A minibinder against a Pseudoclavibacter winged helix-turn-helix regulator

The target was a winged helix-turn-helix transcriptional regulator from an unclassified Pseudoclavibacter, possibly one domain of the full protein.

Target sequence: MFVQDQTAIELVSETARFIRNARAVSFEATKAGALNVPLSLVLEALLNHGSCRAAQVGEQIGFTPSVLSRHIAELEEHGLVERVADPDDARARIVTITEHGRKRLHESQQLRARRLIDRIGVWDEVQAAEAVQALGLLSDRLERGAAEAPASPPATPSSSAHDARSDDEAQPAGGS

Starting design: GITIEEIKKSEPYKFYMEARAEFDYLARKYKESGGDPRVLHYLNKAGIVLDSAADALKVYVEENQ

Predicted structure:
């Protein structure tokens, strides 16, 4: 069975438009006190998978080691996570979400949901449930395609990010 | 008000520049790979980090003039 080209074009267009609006809602929530999206992603990963080494969190989310380290340090500074030595390897660290971190994540999720509902206005539960299901199905299909490749990160993305000689081909950040 | 030179010395600006460099590198790797989904996984998240860094910088500038 084929998806017609026109339908695929419309899907790409509507997805881009939805992402732009969803970002605006998230930014408004962050200004209102919610954790920003990167910090939320780290806490969500820890909540879903429990305590694990930082490298495992980074691979699951898609954060390079340098990006992950900065975000974990910020979370630790605010008491939202803690690091403990791995009992099997004292040179390794296990990262764990704290009870305060669970509370802040939950509050942030509620704030984002409230802002979304306020922005949408008149919408009933049936329409909302259908939207959740459609977005979930689309997300599942996109993730299935990504899972056909190994989950490991590309070779040394964080060290390459600091390589100034590679920046001359960089164009606008895009996507924002 | 805050000057451009003061902005460039600020932590929000430094982080924004780091996040931008990371995104630009991964965008280039994605193009070179012909669309490797493993690279896309990291690129998508780098985009989220860059957006958040840009937002934080914008707030910093607004709060300081």
């Amino acid at each position: 069975m084929f998806v017609q080209d026109q339908t695929a074009i419309e899907l790409v267009s509507e997805t881009a438009r939805f992402i732009r609006n969803a970002r605006a809602v998230s930014f408004e929530a962050t200004k209102a006190g919610a954790l920003n999206v990167p910090l939320s992603l780290v806490l969500e990963a820890l909540l879903n998978h429990g305590s694990c080494r930082a490298a495992q969190v980074g691979e699951q989310i898609g954060f390079t080691p340098s990006v992950l380290s900065r975000h974990i340090a910020e979370l630790e500074e605010h008491g939202l996570v803690e690091r403990v030595a791995d009992p099997d390897d004292a040179r390794a660290r296990i990262v764990t979400i704290t009870e305060h971190g669970r509370k802040r994540l939950h509050e942030s999720q509620q704030l984002r949901a409230r802002r979304l509902i306020d922005r949408i206005g008149v919408w009933d539960e049936v329409q909302a449930a259908e939207a959740v299901q459609a977005l979930g199905l689309l997300s599942d299909r996109l993730e299935r395609g990504a899972a056909e490749a190994p989950a490991s990160p590309p070779a040394t993305p964080s060290s390459s990010a600091h390589d100034a000689r590679s920046d001359d081909e960089a164009q606008p950040a895009g996507g924002s | 008000g805050i000057t451009i030179e003061e902005i460039k010395k600020s932590e929000p600006y430094k982080f924004y520049m780091e996040a931008r460099a990371e995104f630009d590198y991964l965008a280039r790797k994605y193009k070179e790979s012909g669309g490797d989904p493993r690279v896309l996984h990291y690129l998508n998240k780098a985009g989220i980090v860059l957006d958040s860094a840009a937002d934080a910088l914008k707030v910093y500038v607004e709060e300081n003039q």

The 65-residue starting binder met the target through its second and third helices. On helix 2, E11, F15 and E18 gathered around target R70, and E22 hydrogen-bonded to target T64. Helix 3 ran from the target loop around G62 and F63, past target P38, to target R23 and F27. Binder Y25, P37, R38, V39 and Y42 also touched the target's proline-rich C-terminal region. All structures and effects on binding described here were computed, and none was tested experimentally.

Each design was made from, and compared with, the best one so far, called the parent sequence.

1. The first design paired E32Y with Y42F. On helix 2, E32 had no steady target contact, while Y42 on helix 3 lay against target G62, F63, P153 and P154. With both in place, predicted binding fell, and the pair was dropped. The complex could not be modeled with confidence, so it was unclear whether the lost hydroxyl at 42 or the new ring at 32 was responsible.

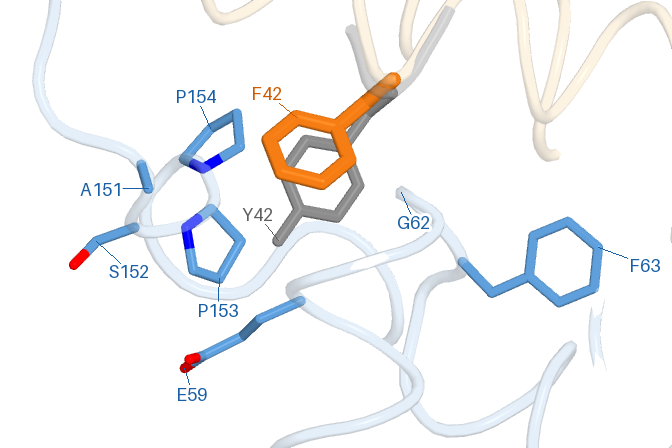
Y42F overlaid on the parent's pose near target G62, F63, P153 and P154, with the old side chain gray, the new one orange and target residues blue. Only one of the repeated predictions is pictured each time, with dashes for its possible hydrogen bonds; the discussion ignores those that don't recur across predictions.

2. F15K and R28A both lay on helix 2, where F15 rested on target R70 and R28 made no lasting contact. Where these mutations were made, the expected affinity slipped, and the starting design remained the parent. No reliable pose emerged. An aromatic ring can lie favorably against arginine, whereas lysine brings a like charge, which may have contributed.

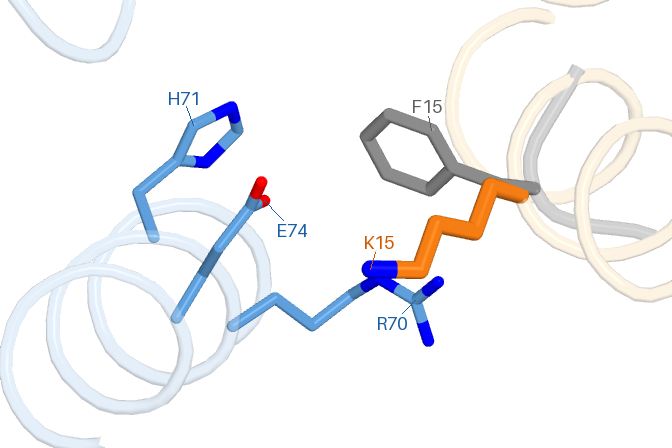
F15K overlaid on the parent's pose beside target R70, H71 and E74.

3. This design combined E22Q, F23I, V49I and L50F. Binder E22 hydrogen-bonded to target T64, and V49 sat among target P38, F63, V67 and H71; F23 and L50 had no regular target partners. For this variant, the predicted strength of binding shrank, and it was set aside. Its placement was uncertain, and the loss could not be assigned to any one mutation.

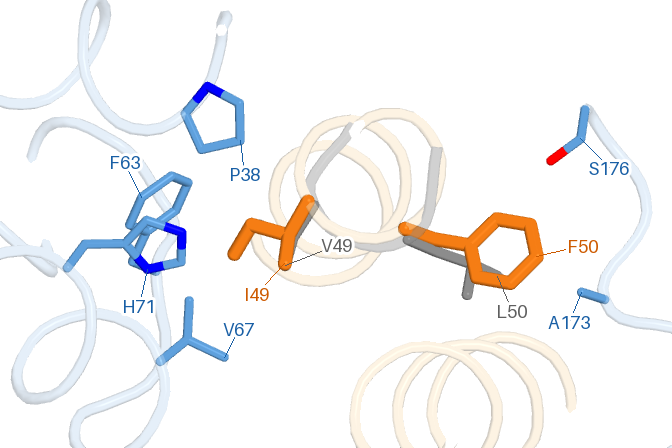
V49I and L50F overlaid on the parent's pose, with target P38, F63, V67 and H71.

4. L26F enlarged a helix 2 residue with no steady target contact, and D55E lengthened a helix 3 residue lying against target F27. Computed binding deteriorated versus the parent sequence, so neither was kept. Both added bulk without changing charge, but with no dependable pose the contacts offered no explanation.

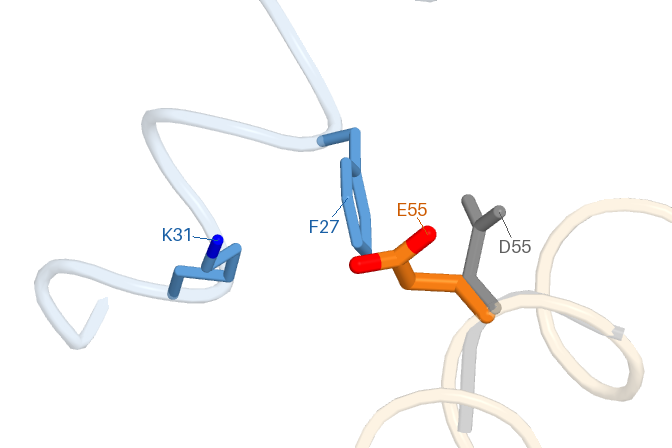
D55E overlaid on the parent's pose near target F27 and K31.

5. E22L and H41Q replaced residues that engaged the same target loop: E22 hydrogen-bonded to target T64, and H41 to the backbone of target E59 and G62. With these in place, predicted binding dropped, and the parent stood. Again the binder could not be placed reliably. Leucine's side chain cannot hydrogen-bond, and glutamine may not have reproduced the histidine's geometry.

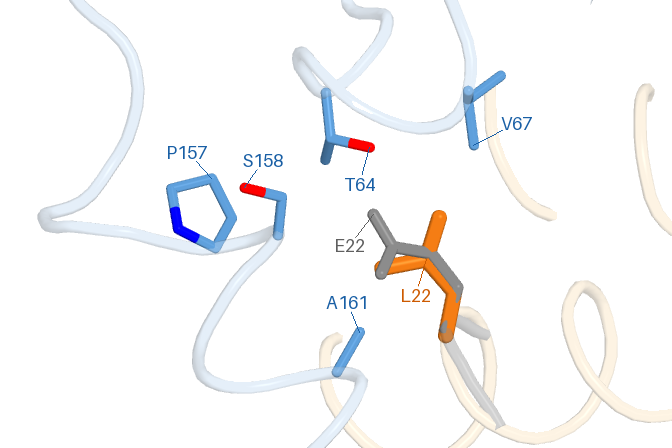
E22L overlaid on the parent's pose near target T64, V67 and P157.

6. L50R and V59I both lay on helix 3. L50 had no consistent target contact, and V59 touched target F27. Where both were made, modeled affinity climbed, and this design became the parent sequence. I59 reached target K31 as well as F27, while R50 found no steady partner. The binder shifted, with Y25 leaving target P157 and Y42 leaving target P154. Isoleucine's extra carbon plausibly covered more nonpolar surface, although R50 could have helped indirectly.

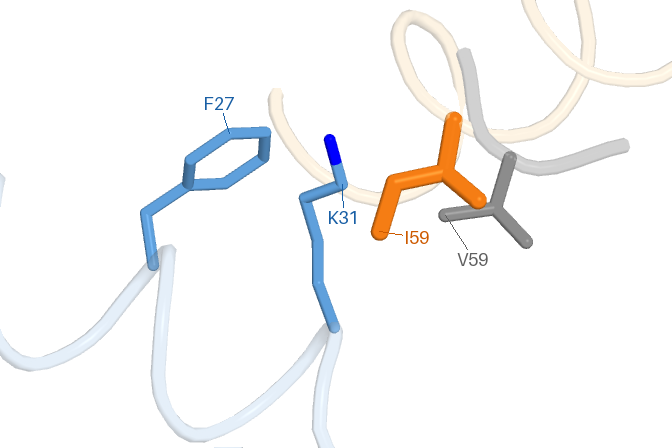
V59I with target F27 and K31.

7. Next came D24N, K45G, S52G and K58V. In the parent, D24 had no steady contact, and K45 lay across target I61, G62 and F63, hydrogen-bonding to the I61 backbone. S52 touched target P38, and K58 touched target F27. For this variant, the predicted strength of binding grew greatly, and all four mutations were carried forward. The glycines only grazed their former partners, V58 stayed on target F27, and N24 made no contact. As the pose moved, I59 gained target T30, while packing was lost between binder E22 and target T64, binder I48 and target V37, and binder V49 and target P38. Removing side chains at 45 and 52 may have let helix 3 seat better, and valine offered the F27 ring a nonpolar neighbor, but no mutation was tested alone.

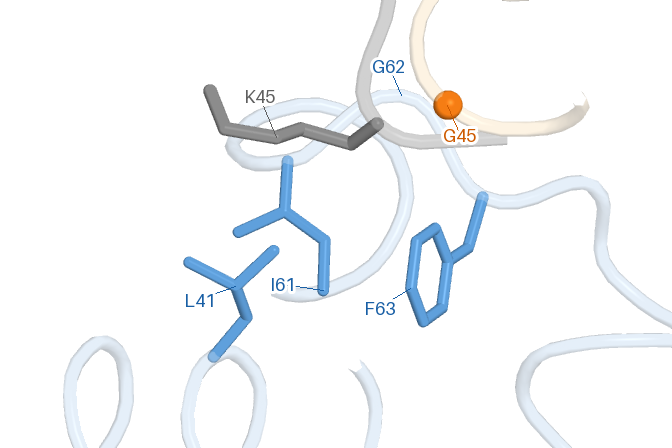
K45G with target L41, I61, G62 and F63.

8. E11W and E22Q replaced helix 2 glutamates. E11 formed a salt bridge with target R70, and E22 hydrogen-bonded to target T64. Expected binding deteriorated versus the parent sequence, and design 7 was retained. In a shifted pose, W11 had no steady contact and Q22 only brushed target T64. Losing these polar links was the likely cost: tryptophan has no charge to pair with arginine, and an amide is a weaker hydrogen-bond acceptor than a carboxylate.

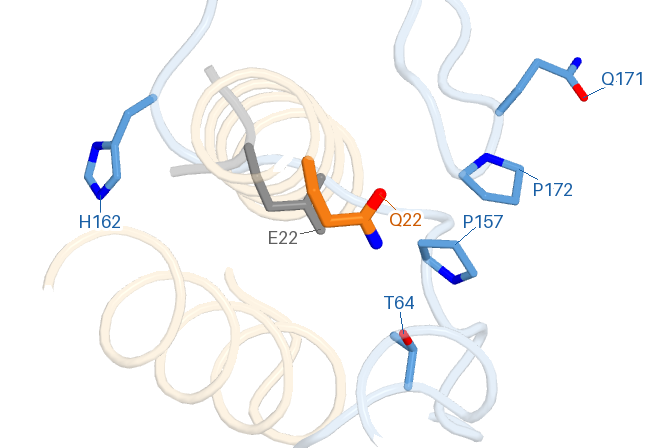
E22Q with target T64, P157 and H162.

9. Here E22Q was joined by K29E, S33M and E62D. Binder E22 held the hydrogen bond to target T64, and E62 on helix 3 paired with target K31; K29 and S33 had no regular partners. With the set in place, computed binding fell, and it was not adopted. D62 kept the salt bridge, E29 and M33 stayed out of contact, and Q22 again made only glancing contact with target T64. The shifted pose gave target R23 a backbone hydrogen bond with binder D51 and a salt bridge with binder D55. These gains evidently did not compensate, and the recurring loss at T64 suggested, without isolating it, a preference for glutamate at 22.

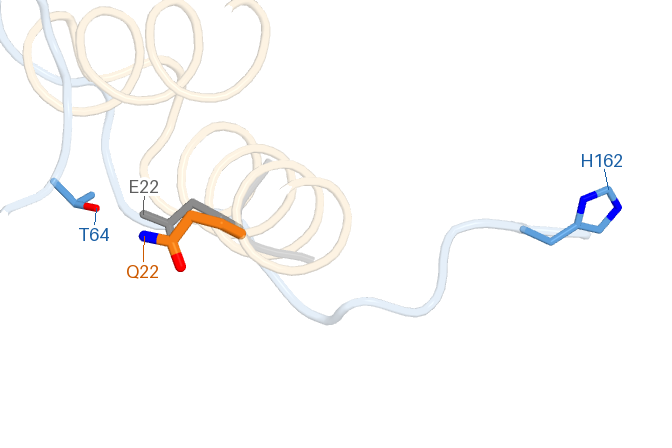
E22Q with target T64 and H162.

10. E11I replaced the salt-bridge partner of target R70, and G35V replaced a loop glycine that grazed target A151. Where these were made, predicted affinity slipped, leaving the parent unchanged. Neither new residue held a target contact, although the pose moved and binder H41 met target I61. The missing salt bridge was a likely cause, and valine may also have strained a loop that needed glycine's backbone freedom.

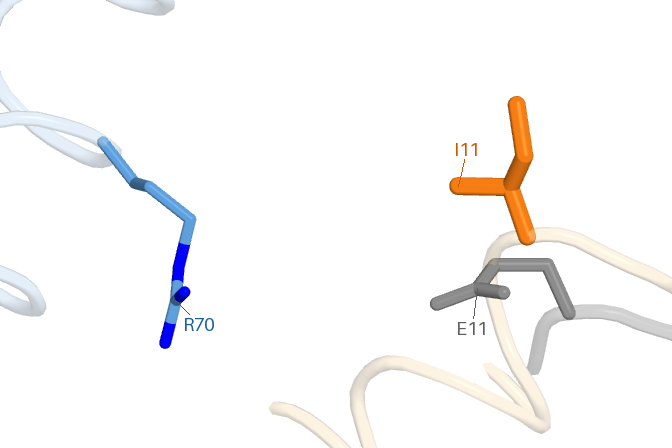
E11I with target R70.

11. A56D and N64R placed charges on helix 3 at positions with no steady target contact. For this variant, the modeled strength of binding grew, and it became the parent sequence. The pose adjusted and D56 hydrogen-bonded to target N36, while R64 remained without a partner. Aspartate can accept a hydrogen bond from an asparagine amide, which the alanine side chain cannot. That was the most direct explanation, though the two mutations were never separated.

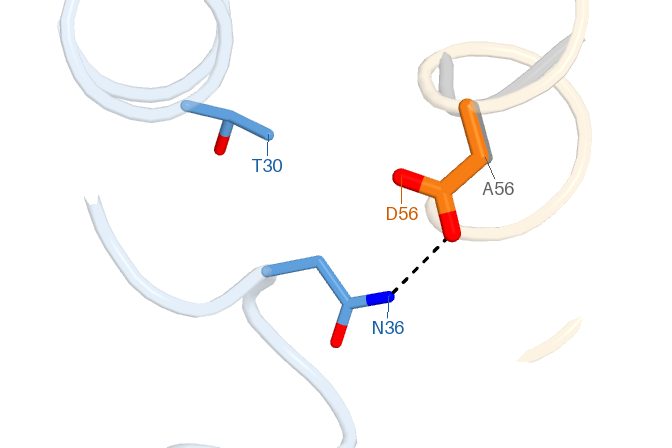
A56D with target T30 and N36, the old binder overlaid on the new pose.

12. F15N and D55I were made together. F15 now lay against target R70 and H71, and D55 against target F27. Predicted binding deteriorated versus the parent sequence, and both were discarded. I55 touched target F27 and T30, and the shifted pose brought binder E22 onto target V67 and binder D56 closer against target N36. However, N15 lost contact and the salt bridge from binder E11 to target R70 disappeared. The phenylalanine ring may have helped hold that end of the interface together, consistent with design 2.

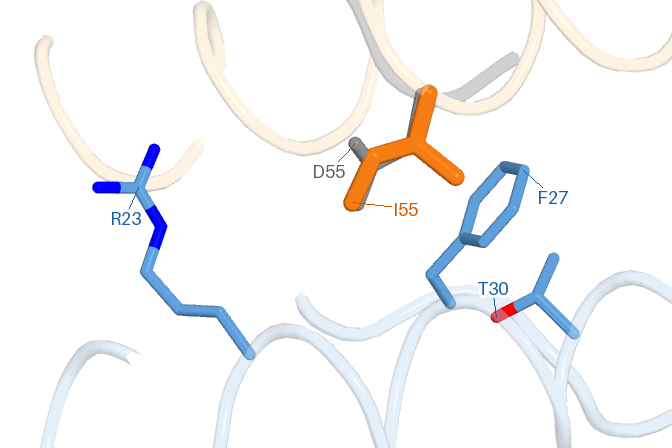
D55I with target R23, F27 and T30.

13. This design carried F23I, G35H, L57K and I59V. Only I59 had steady contacts, with target F27, T30 and K31. With all four in place, expected binding fell sharply, and design 11 remained the parent. No trustworthy pose was obtained. Returning to valine reversed a mutation from design 6 and may have reduced packing, while replacing F23, G35 or L57 could have disturbed the binder's own fold.

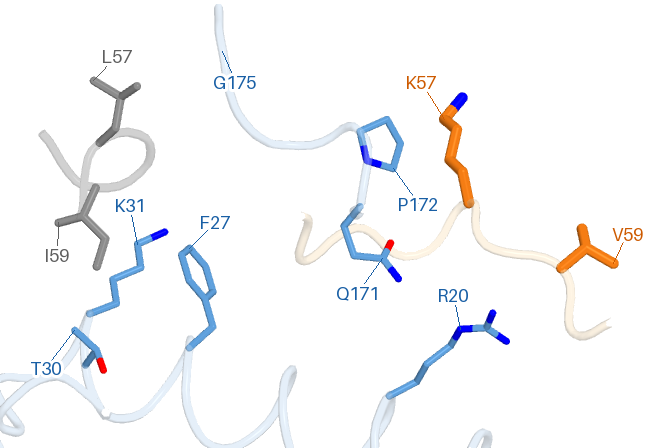
I59V and L57K overlaid on the parent's pose, with target R20, F27, T30 and K31.

14. F23I on helix 2 and G35V in the loop after it were then tried as a pair, neither position having a steady target contact. Where both were made, computed affinity slipped, and they were not kept. The new residues also stayed off the target, while the pose shifted to put binder E22 on target V67 and binder L26 on target T64. These contacts did not explain the decline, which may have arisen within the binder.

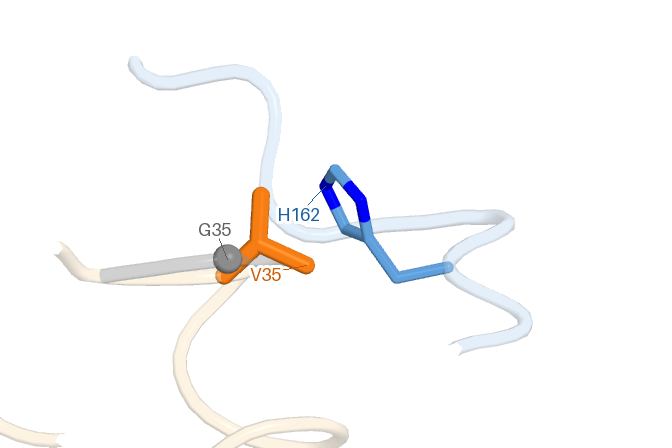
G35V with target H162, the old binder overlaid on the new pose.

15. E11Y and E62R altered opposite ends of the interface, where E11 formed a salt bridge with target R70 and E62 formed one with target K31. For this variant, the predicted strength of binding shrank, and the parent was retained. Y11 made only marginal contact with target R70, and R62 put a positive charge near target K31. Giving up both attractions while adding a repulsion probably accounted for the result.

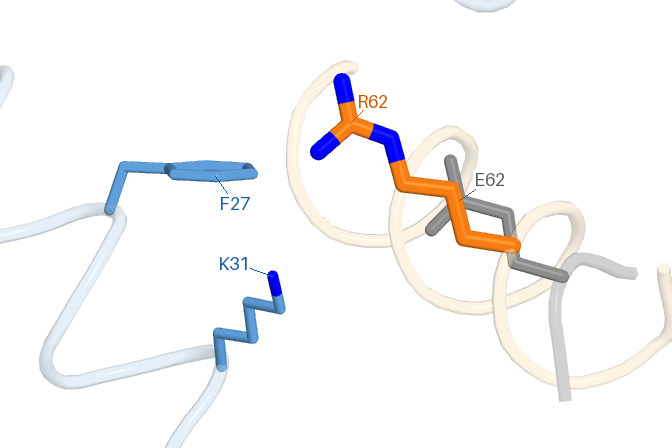
E62R with target F27 and K31.

16. G45I and V49I enlarged residues one turn apart on helix 3. G45 skimmed target I61, G62 and F63, and V49 sat against target F63, V67 and H71. Modeled binding deteriorated severely versus the parent sequence, and the pair was rejected. I45 pressed on target G62 and F63, while I49 kept target F63 and V67 but lost H71. The binder moved, bringing its P37 onto target A146 and breaking the hydrogen bonds from binder E22 to target T64 and from binder H41 to the target backbone. The added bulk probably pushed the binder away from the loop, in keeping with design 7, where removing the side chain at 45 accompanied a large predicted gain.

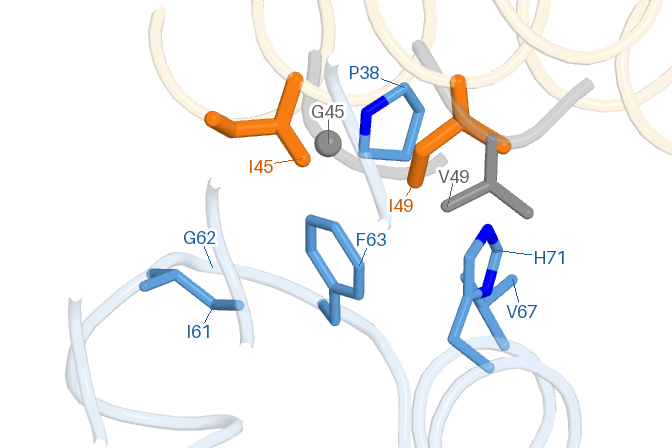
V49I and G45I with target P38, I61, G62, F63, V67 and H71.

The best overall was design 11, carrying D24N, K45G, L50R, S52G, A56D, K58V, V59I and N64R. Its interface was modeled with confidence, and its predicted binding was far better than that of the starting design.

Final design: GITIEEIKKSEPYKFYMEARAEFNYLARKYKESGGDPRVLHYLNGAGIVRDGAADDLVIYVEERQ

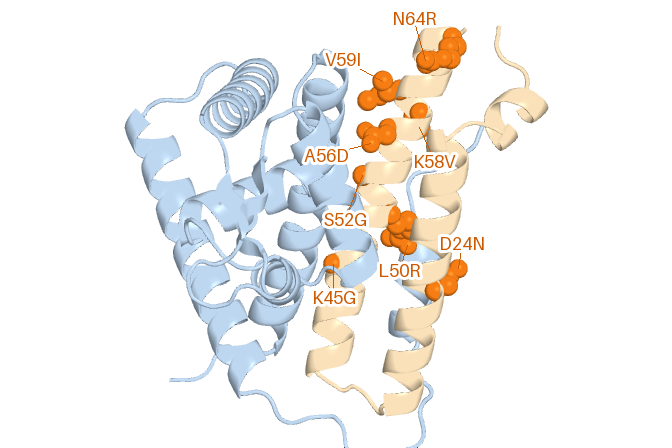
The final complex, with the target pale blue, the binder pale orange and side chains that differ from the start shown as orange spheres.

Every design changed several residues, so preferences at single positions remained inferences. At the center, the predictions favored a close fit to the target loop from G62 to T64, with glycine at binder position 45, valine at 49, and hydrogen bonds from binder E22 and H41. Binder Y42 lay on the same loop, and I48 covered target P38 and L41, with glycine at 52 nearby. Around target F27, T30 and K31, the predictions favored branched nonpolar side chains at 58 and 59, with aspartate at 56 for target N36 and D55 retained against F27.

Basic target residues were met by binder acids: E11 for target R70, D51 for target R23 and E62 for target K31, with the aromatic F15 also resting on target R70 and H71. The final interface had no steady contact with the target's C-terminal region. The predictions disfavored designs that added bulk at 45 and 49, replaced E11, F15 or E22, put a positive charge at 62, or changed F23 or G35, even though those last two lay outside the final interface.